# Side-chain substitutions in a minibinder against a cofactor biosynthesis protein

The target is a dinitrogenase iron-molybdenum cofactor biosynthesis domain-containing protein from Ignavibacteriota.

Target sequence: MLNKKSKKIKSVKIISSGRIAIPAMGKTLDAFVSDSLGRAPFIIIYDVETQKFESCENPGFTLKDGSGLKVSEIILENKATILLTREIGTKAYSVLMKEHIDIHLLNSGGTVNSAIKKFLTDQQ

Starting binder sequence: QSSGNFQVHSVFDEEKGVLYLINIRPTPNMPGYQEIKKDKDGNEIIRPLSIETLRELLSEKNPELADKLIENYEKEPSEESAQAIADVLAQ

Computed backbone of the complex, before any changes:
Amino acid sequence: MLNKKSKKIKSVKIISSGRIAIPAMGKTLDAFVSDSLGRAPFIIIYDVETQKFESCENPGFTLKDGSGLKVSEIILENKATILLTREIGTKAYSVLMKEHIDIHLLNSGGTVNSAIKKFLTDQQ
Amino acid sequence: QSSGNFQVHSVFDEEKGVLYLINIRPTPNMPGYQEIKKDKDGNEIIRPLSIETLRELLSEKNPELADKLIENYEKEPSEESAQAIADVLAQ
Repeated sequence: MLNKKSKKIKSVKIISSGRIAIPAMGKTLDAFVSDSLGRAPFIIIYDVETQKFESCENPGFTLKDGSGLKVSEIILENKATILLTREIGTKAYSVLMKEHIDIHLLNSGGTVNSAIKKFLTDQQ
Repeated sequence: QSSGNFQVHSVFDEEKGVLYLINIRPTPNMPGYQEIKKDKDGNEIIRPLSIETLRELLSEKNPELADKLIENYEKEPSEESAQAIADVLAQ
């Protein structure tokens, strides 16, 4: 009887490290998550272990073409392993999936901070 | 590990130009419902489909079943419960 509970608990994925990328409308965790990935003005990189973050300006914000590929490069260059986003283009999706990025689609908006907290709570 | 298989039932809405996806095995990473449509620049974009929007779409087709279909799927996502949603969307 306890064995089934132990097995299910052991198979739960626990997020205790890694770097989370989030497209954002500003430079801090209080900024809103961007509606768009490739055209977000900033990409926030949150380090789960240290609980510190960095912000990157996204030059793809102004590109006419290739913004999804450019933002994919930013995500990979900043060693993110997890992406939280409201939407994603199929080209960026393809690139990031091939690089084994854990892509999570957000059902609602809100701040970067609230998205991170919800994600970590849901992964418990 | 990749989710390279969209184990989904899909329905294309020609009027709106939207492909609806109902996942047979949703995960925390990819929730049960998505849509694919083109943005203003012509790029194909994947977005979650909200439960509220799904309910509206189902209610346009079959108002008496919409809530039941969603409830059944949310309790036990499966090939059968996903297919039931897709069948109504396709009407």

All structures and binding outcomes here are computed predictions, not measurements.

## 1. F6W, D41N, I46T and R47N

The starting binder is our first reference. Its strand residue I46 makes a backbone hydrogen bond with target I88 and rests against target T90 and Y93. Binder R47 forms a salt bridge with target E87, close to the like-charged target R86. In the binder's loops, F6 grazes target Y93 and D41 grazes target R39.

The mutant is predicted to bind far more weakly, and it has no reliable docked structure. Losing a hydrophobic side chain and a salt bridge together is a plausible cause, but the four substitutions cannot be separated. The reference stays.

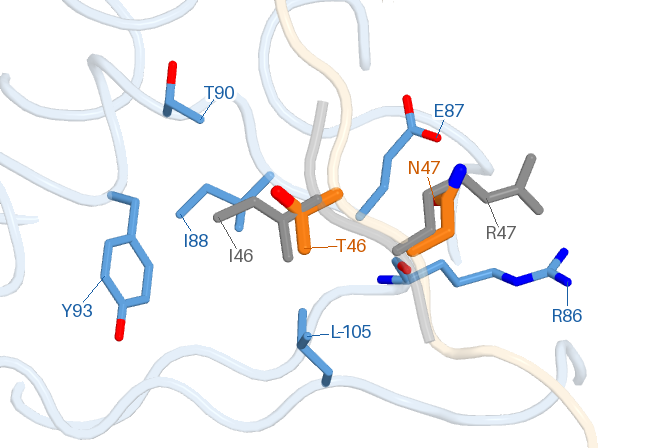
I46T and R47N laid onto the earlier pose near target E87, I88, T90 and Y93, with old side chains gray, new ones orange and target residues blue. In every panel, a dashed line is a polar contact in that particular model; the text follows the consensus of the predictions, so the two can differ.

## 2. G17K

Binder G17, in the second strand, has no lasting contact with the target. With G17K in the sequence, predicted affinity is about the same. Lysine makes no contact either, so its charge presumably finds no partner. It is not kept.

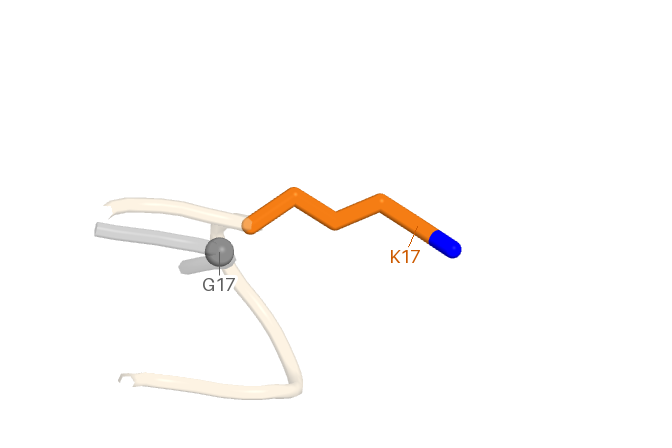
G17K, with no target residue close enough to draw.

## 3. I46M

Binder I46 pairs with the backbone of target I88 and leans on target T90 and Y93. The I46M variant is predicted to bind more tightly and becomes the reference.

Methionine keeps the backbone bond and the Y93 contact, and trades T90 for target L105. Meanwhile, binder I36 settles against T90 and binder E44 gains another hydrogen bond to it. In this setting, a flexible, unbranched side chain may bridge the two hydrophobic residues while leaving T90 to its neighbours.

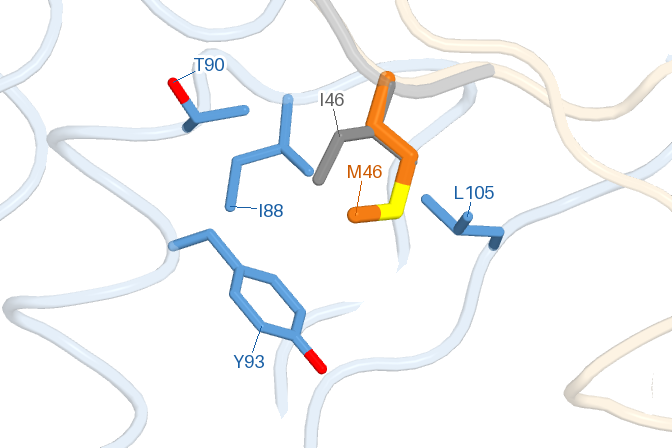
I46M with target I88, T90, Y93 and L105.

## 4. P28E, N29E, Q34N and I45V

In the reference, binder loop residue P28 lies against target D122. Binder N29 contacts target H104 and F119 and shares a backbone hydrogen bond with target L105. On the binder's strands, Q34 brushes target L105 and I45 rests on target E87.

The prediction is a large loss of affinity, so the reference stands. Binder E28 hydrogen-bonds to target Q123, while N34 and V45 keep their predecessors' contacts. Binder E29 retains H104 and the backbone bond, but loses F119 and sits near target D102. Repulsion between these two acids may contribute, though no single substitution can be blamed.

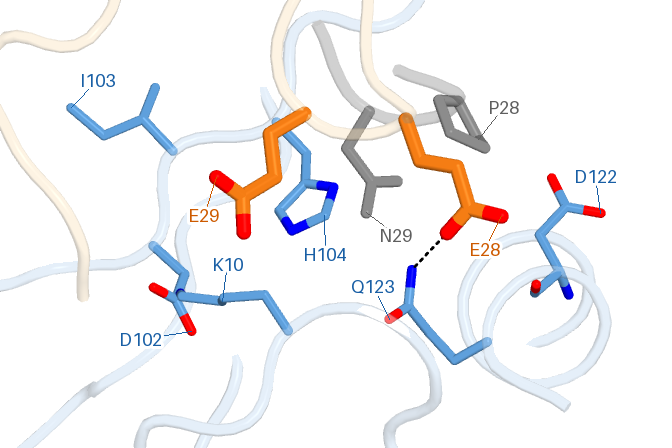
P28E and N29E near target D102, H104, D122 and Q123, with the old binder laid onto the new pose.

## 5. N5T

Binder N5 is a loop residue without a steady partner on the target. Once N5T is in place, affinity is expected to be essentially unchanged. Threonine also stays out of contact, which probably explains why. The reference is retained.

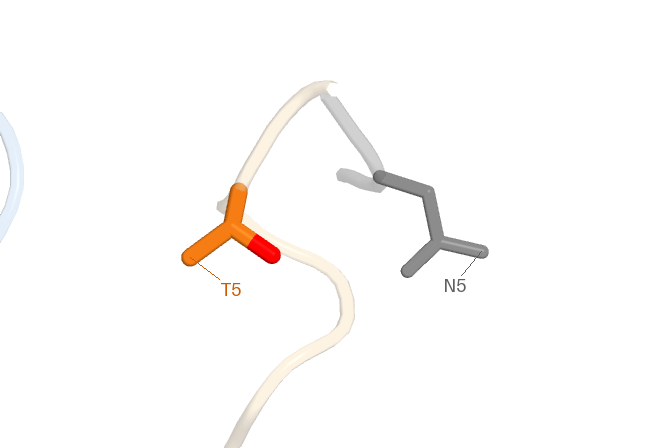
N5T, with the old binder laid onto the new pose and no target residue near enough to show.

## 6. S3L, V8F, I24P and N29G

All four positions are in binder loops. Only N29 engages the target, through H104, F119 and the backbone of L105. This mutant is predicted to bind far more tightly, and all four substitutions enter the reference.

Binder L3 now lies against target Y93, as does binder M30. Binder G29 gives up the side-chain contacts but keeps the backbone bond, while F8 and P24 stay clear of the target. Better burial of the tyrosine ring and a less crowded loop are both reasonable explanations, but the credit belongs to the set.

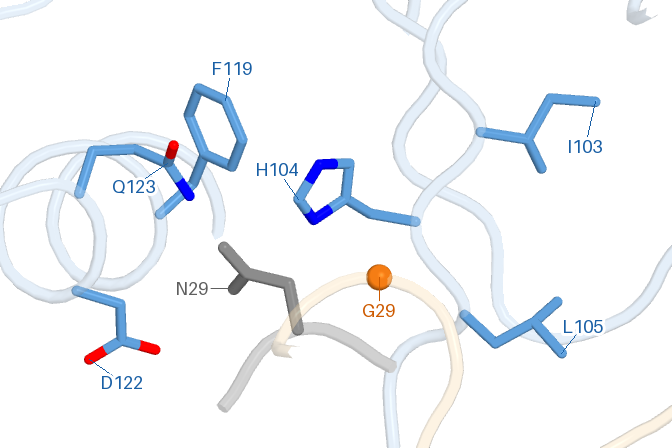
N29G near target I103, H104, L105 and F119.

## 7. F6Y, N23D, M30Y and M46I

Binder M30, in a loop, and M46, in a strand, both contact target Y93 and L105. Binder F6 only skims Y93, and binder N23 has no steady contact.

The computed effect is weaker binding, and the reference is unchanged. The binder shifts: its Y30 moves to target H104, its I46 contacts target I88, T90 and Y93, and its Y6 and D23 have no partners. Binder G29 loses its backbone bond to target L105 and bonds to target K118 instead. Binder P31 and Q34 gain contacts with target N107 and L105, respectively, which apparently do not make up for the disturbed loop.

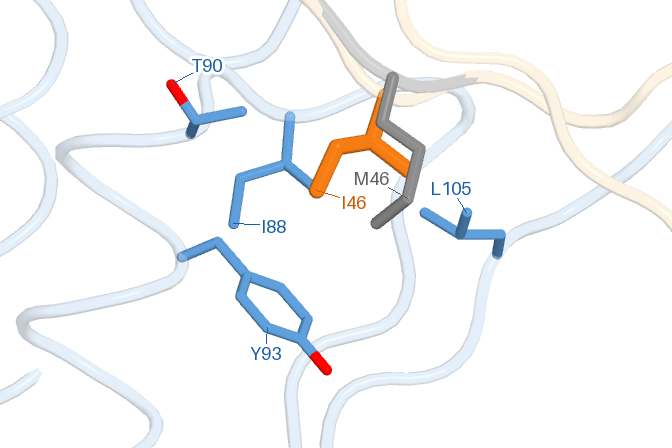
M46I, one of the four substitutions, with target I88, T90, Y93 and L105.

## 8. L57I

Binder L57 belongs to the first helix, away from the interface. With L57I, predicted affinity stays about level. Isoleucine is similarly hydrophobic and also makes no target contact, so the interface probably does not register the change. It is not carried forward.

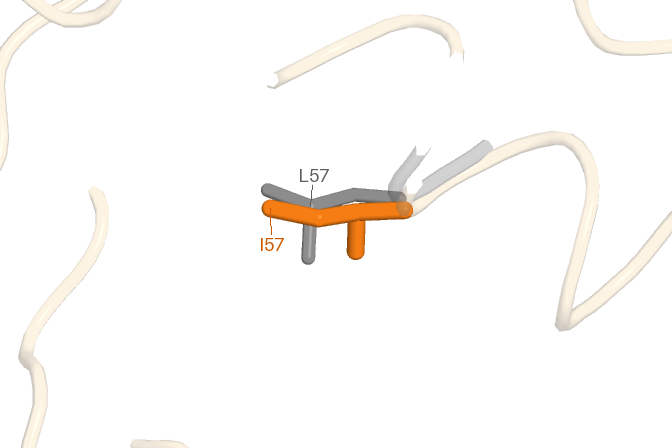
L57I, with no target residue within drawing range.

## 9. M46I

Here M46I is tested alone. Binder M46 spans target Y93 and L105 and bonds to the backbone of target I88. The variant is predicted to bind about as tightly as the reference, which keeps methionine.

Isoleucine preserves the backbone bond and contacts target I88, T90 and Y93, while binder P31 gains target N107. Methionine's advantage in mutant 3 thus seems to depend on context, perhaps fading now that binder L3 and M30 also cover Y93. The result also suggests that M46I alone does not explain mutant 7.

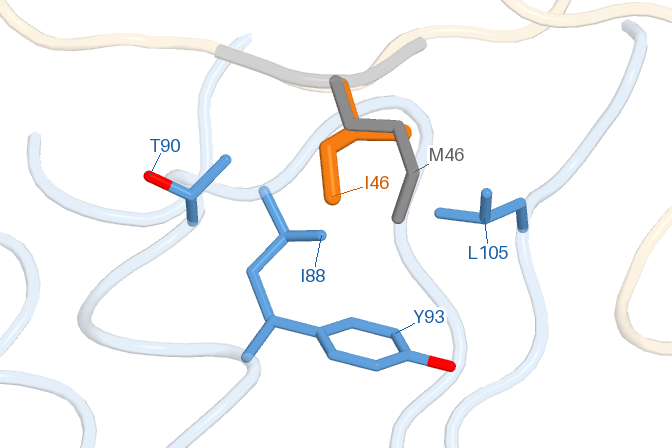
The single substitution M46I beside target I88, T90, Y93 and L105.

## 10. P48I

Binder P48, in the same strand as M46, rests against target L105 and N107. P48I is predicted to be affinity-neutral and is not adopted. Isoleucine keeps both contacts, and binder M46 adds one with target I88. A nonpolar side chain seems sufficient here, without proline's rigid ring.

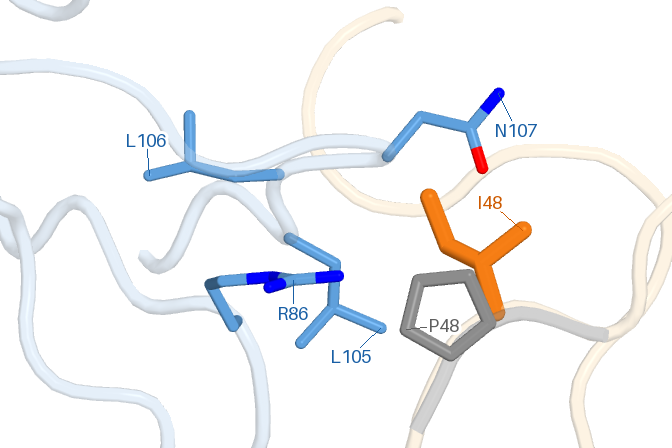
P48I with target R86, L105, L106 and N107.

## 11. I36F

Binder I36, in the third strand, sits against target T90. Once I36F is in the sequence, predicted affinity is much lower, and no dependable pose emerges. The aromatic ring may be too bulky for the space beside T90, or it may disturb the binder's own strands. Isoleucine stays.

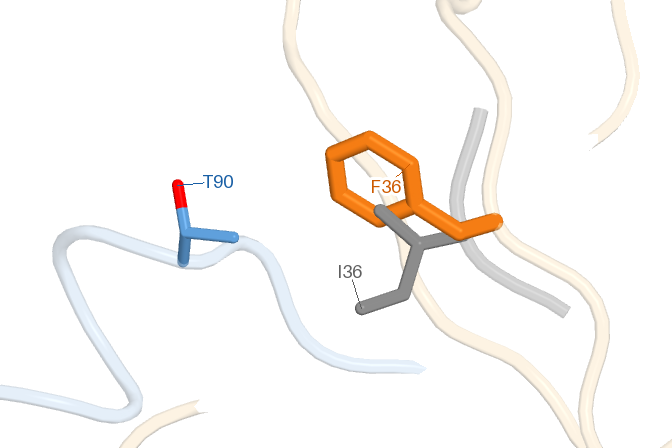
I36F beside target T90.

## 12. G29K

Binder G29 holds target L105 through a backbone hydrogen bond alone. The G29K variant is predicted to bind less tightly, so glycine remains.

Yet lysine keeps that bond, forms a salt bridge with target D102 and contacts target I103 and H104. Binder P31 also draws closer to target L105 and N107. These contacts do not explain the loss. Possibly the loop prefers a backbone shape that glycine adopts most easily.

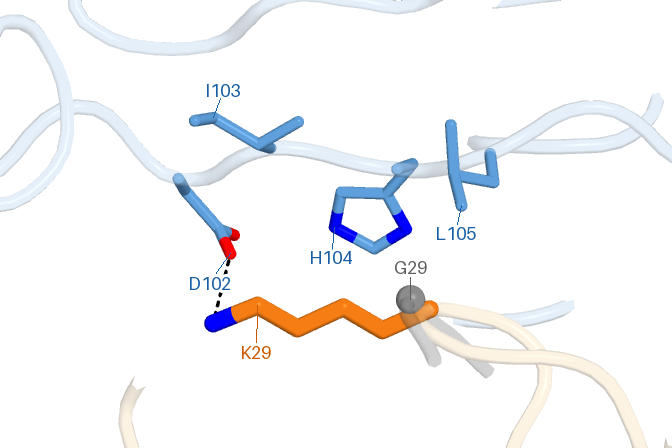
G29K with target D102, I103, H104 and L105.

## 13. P28E, M30W, I36V and E44R

Binder P28 lightly touches target H104 and L105, and binder M30 contacts target Y93 and L105. Binder I36 and E44 both meet target T90, with E44 hydrogen-bonding to it through the backbone and by a second bond.

Predicted affinity falls sharply, and the mutant cannot be placed on the target with confidence. It adds bulk near Y93 and alters both partners of T90, including a charge reversal, so several causes are possible. None of the substitutions is kept.

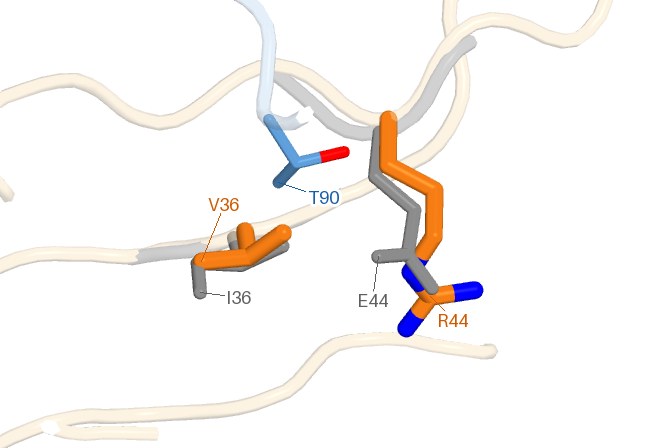
E44R and I36V around target T90.

## 14. G4L

Binder loop residue G4 just brushes target Y93 and M97. With G4L, affinity is expected to stay about the same. Leucine finds no steady contact, and binder M30 loses target Y93, so the added hydrophobic surface seems to go unused. The reference stands.

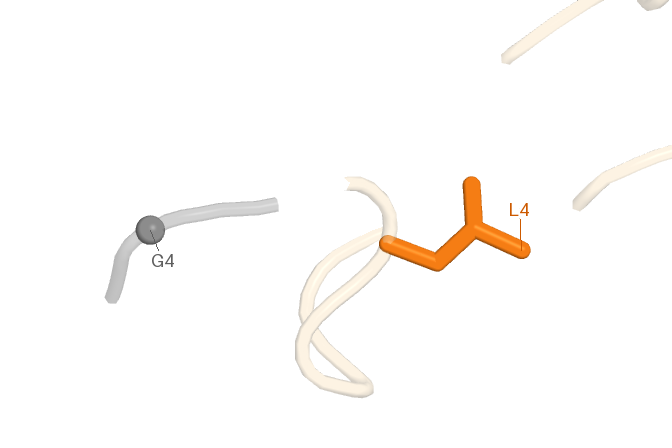
G4L, with the old binder laid onto the new pose and no target residue close enough to appear.

## 15. P31S

Binder P31, in a loop, makes glancing contact with target L105 and N107. The P31S variant is predicted to bind about as well as the reference and is set aside.

Serine grazes only N107. Binder M30 exchanges target Y93 for H104, and binder G29 loses its backbone bond to L105. The loop apparently tolerates some rearrangement, so losing that bond need not have caused the decline in mutant 7.

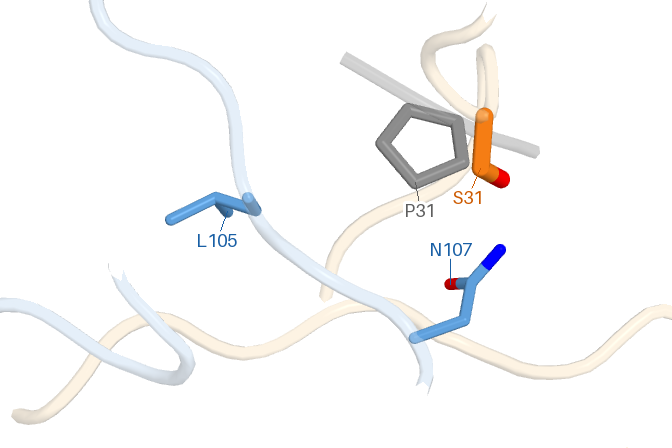
P31S near target L105 and N107.

## 16. R47M

Binder R47 lies along target E87 and forms a salt bridge with it. R47M is predicted to reduce affinity greatly, leaving no trustworthy pose. Methionine offers a long side chain without the charge, so the salt bridge is probably what matters. This fits mutant 1, which also removed the arginine. The reference keeps R47.

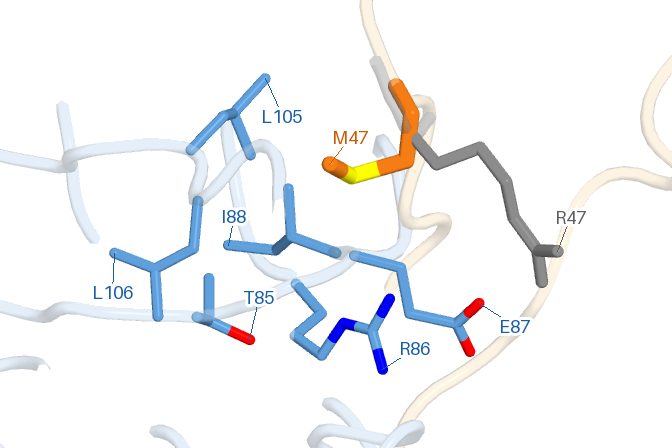
R47M laid onto the earlier pose, near target R86, E87 and I88.

## 17. L49I

Binder L49, in the loop just after P48, has no stable target contact. Once L49I is in the sequence, predicted affinity is higher, and the mutant becomes the reference.

Isoleucine only grazes target N107, which gains binder P31 as a partner and loses binder P48. Binder K40 also approaches the like-charged target R39. These changes offer no clear explanation, although a branch nearer the backbone may subtly reposition the loop.

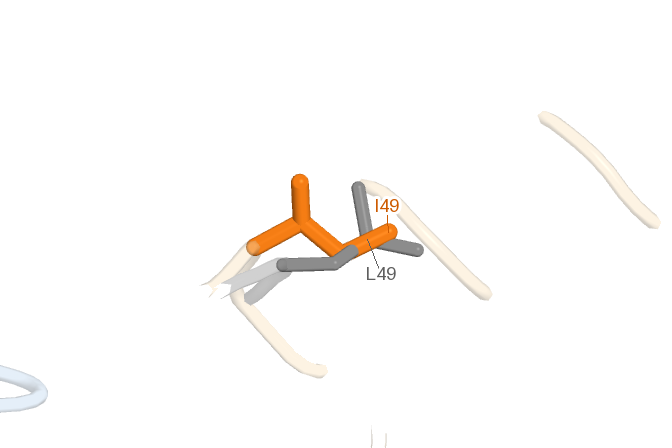
L49I, with no target residue near enough to be drawn.

## What this target wants from a binder

The best design is mutant 17, which carries S3L, V8F, I24P, N29G, I46M and L49I. It is predicted to bind far more tightly than the starting binder, with a confidently modelled interface.

Final binder sequence: QSLGNFQFHSVFDEEKGVLYLINPRPTPGMPGYQEIKKDKDGNEIMRPISIETLRELLSEKNPELADKLIENYEKEPSEESAQAIADVLAQ

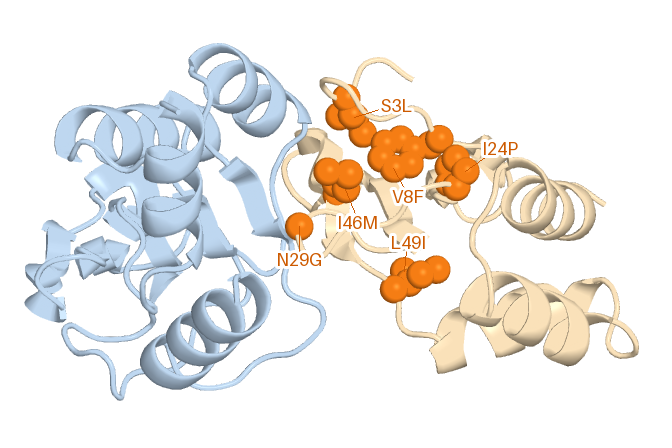
The final complex, with the target pale blue, the binder pale orange and side chains that differ from the start as orange spheres.

The predictions favor a binder strand that pairs with the target backbone, joining binder E44 to target T90 and binder M46 to target I88. Beside this pairing, they favor arginine at binder 47 for target E87, even with target R86 nearby, and isoleucine at binder 36 against target T90. The final model also has binder I45 against E87 and a salt bridge from binder D41 to target R39.

Target Y93 and L105 are best served by nonpolar side chains: leucine at binder 3, methionine at 30, methionine or isoleucine at 46, and proline or isoleucine at 48. Glycine is favored over lysine at binder 29, and isoleucine over leucine at 49, for reasons the contacts leave open.

The clearest things to avoid, according to the predictions, are removing the charge at binder 47 and putting phenylalanine at 36. Acids at binder 28 and 29 and aromatic rings at 30 are also suspect, though they were tested only alongside other substitutions.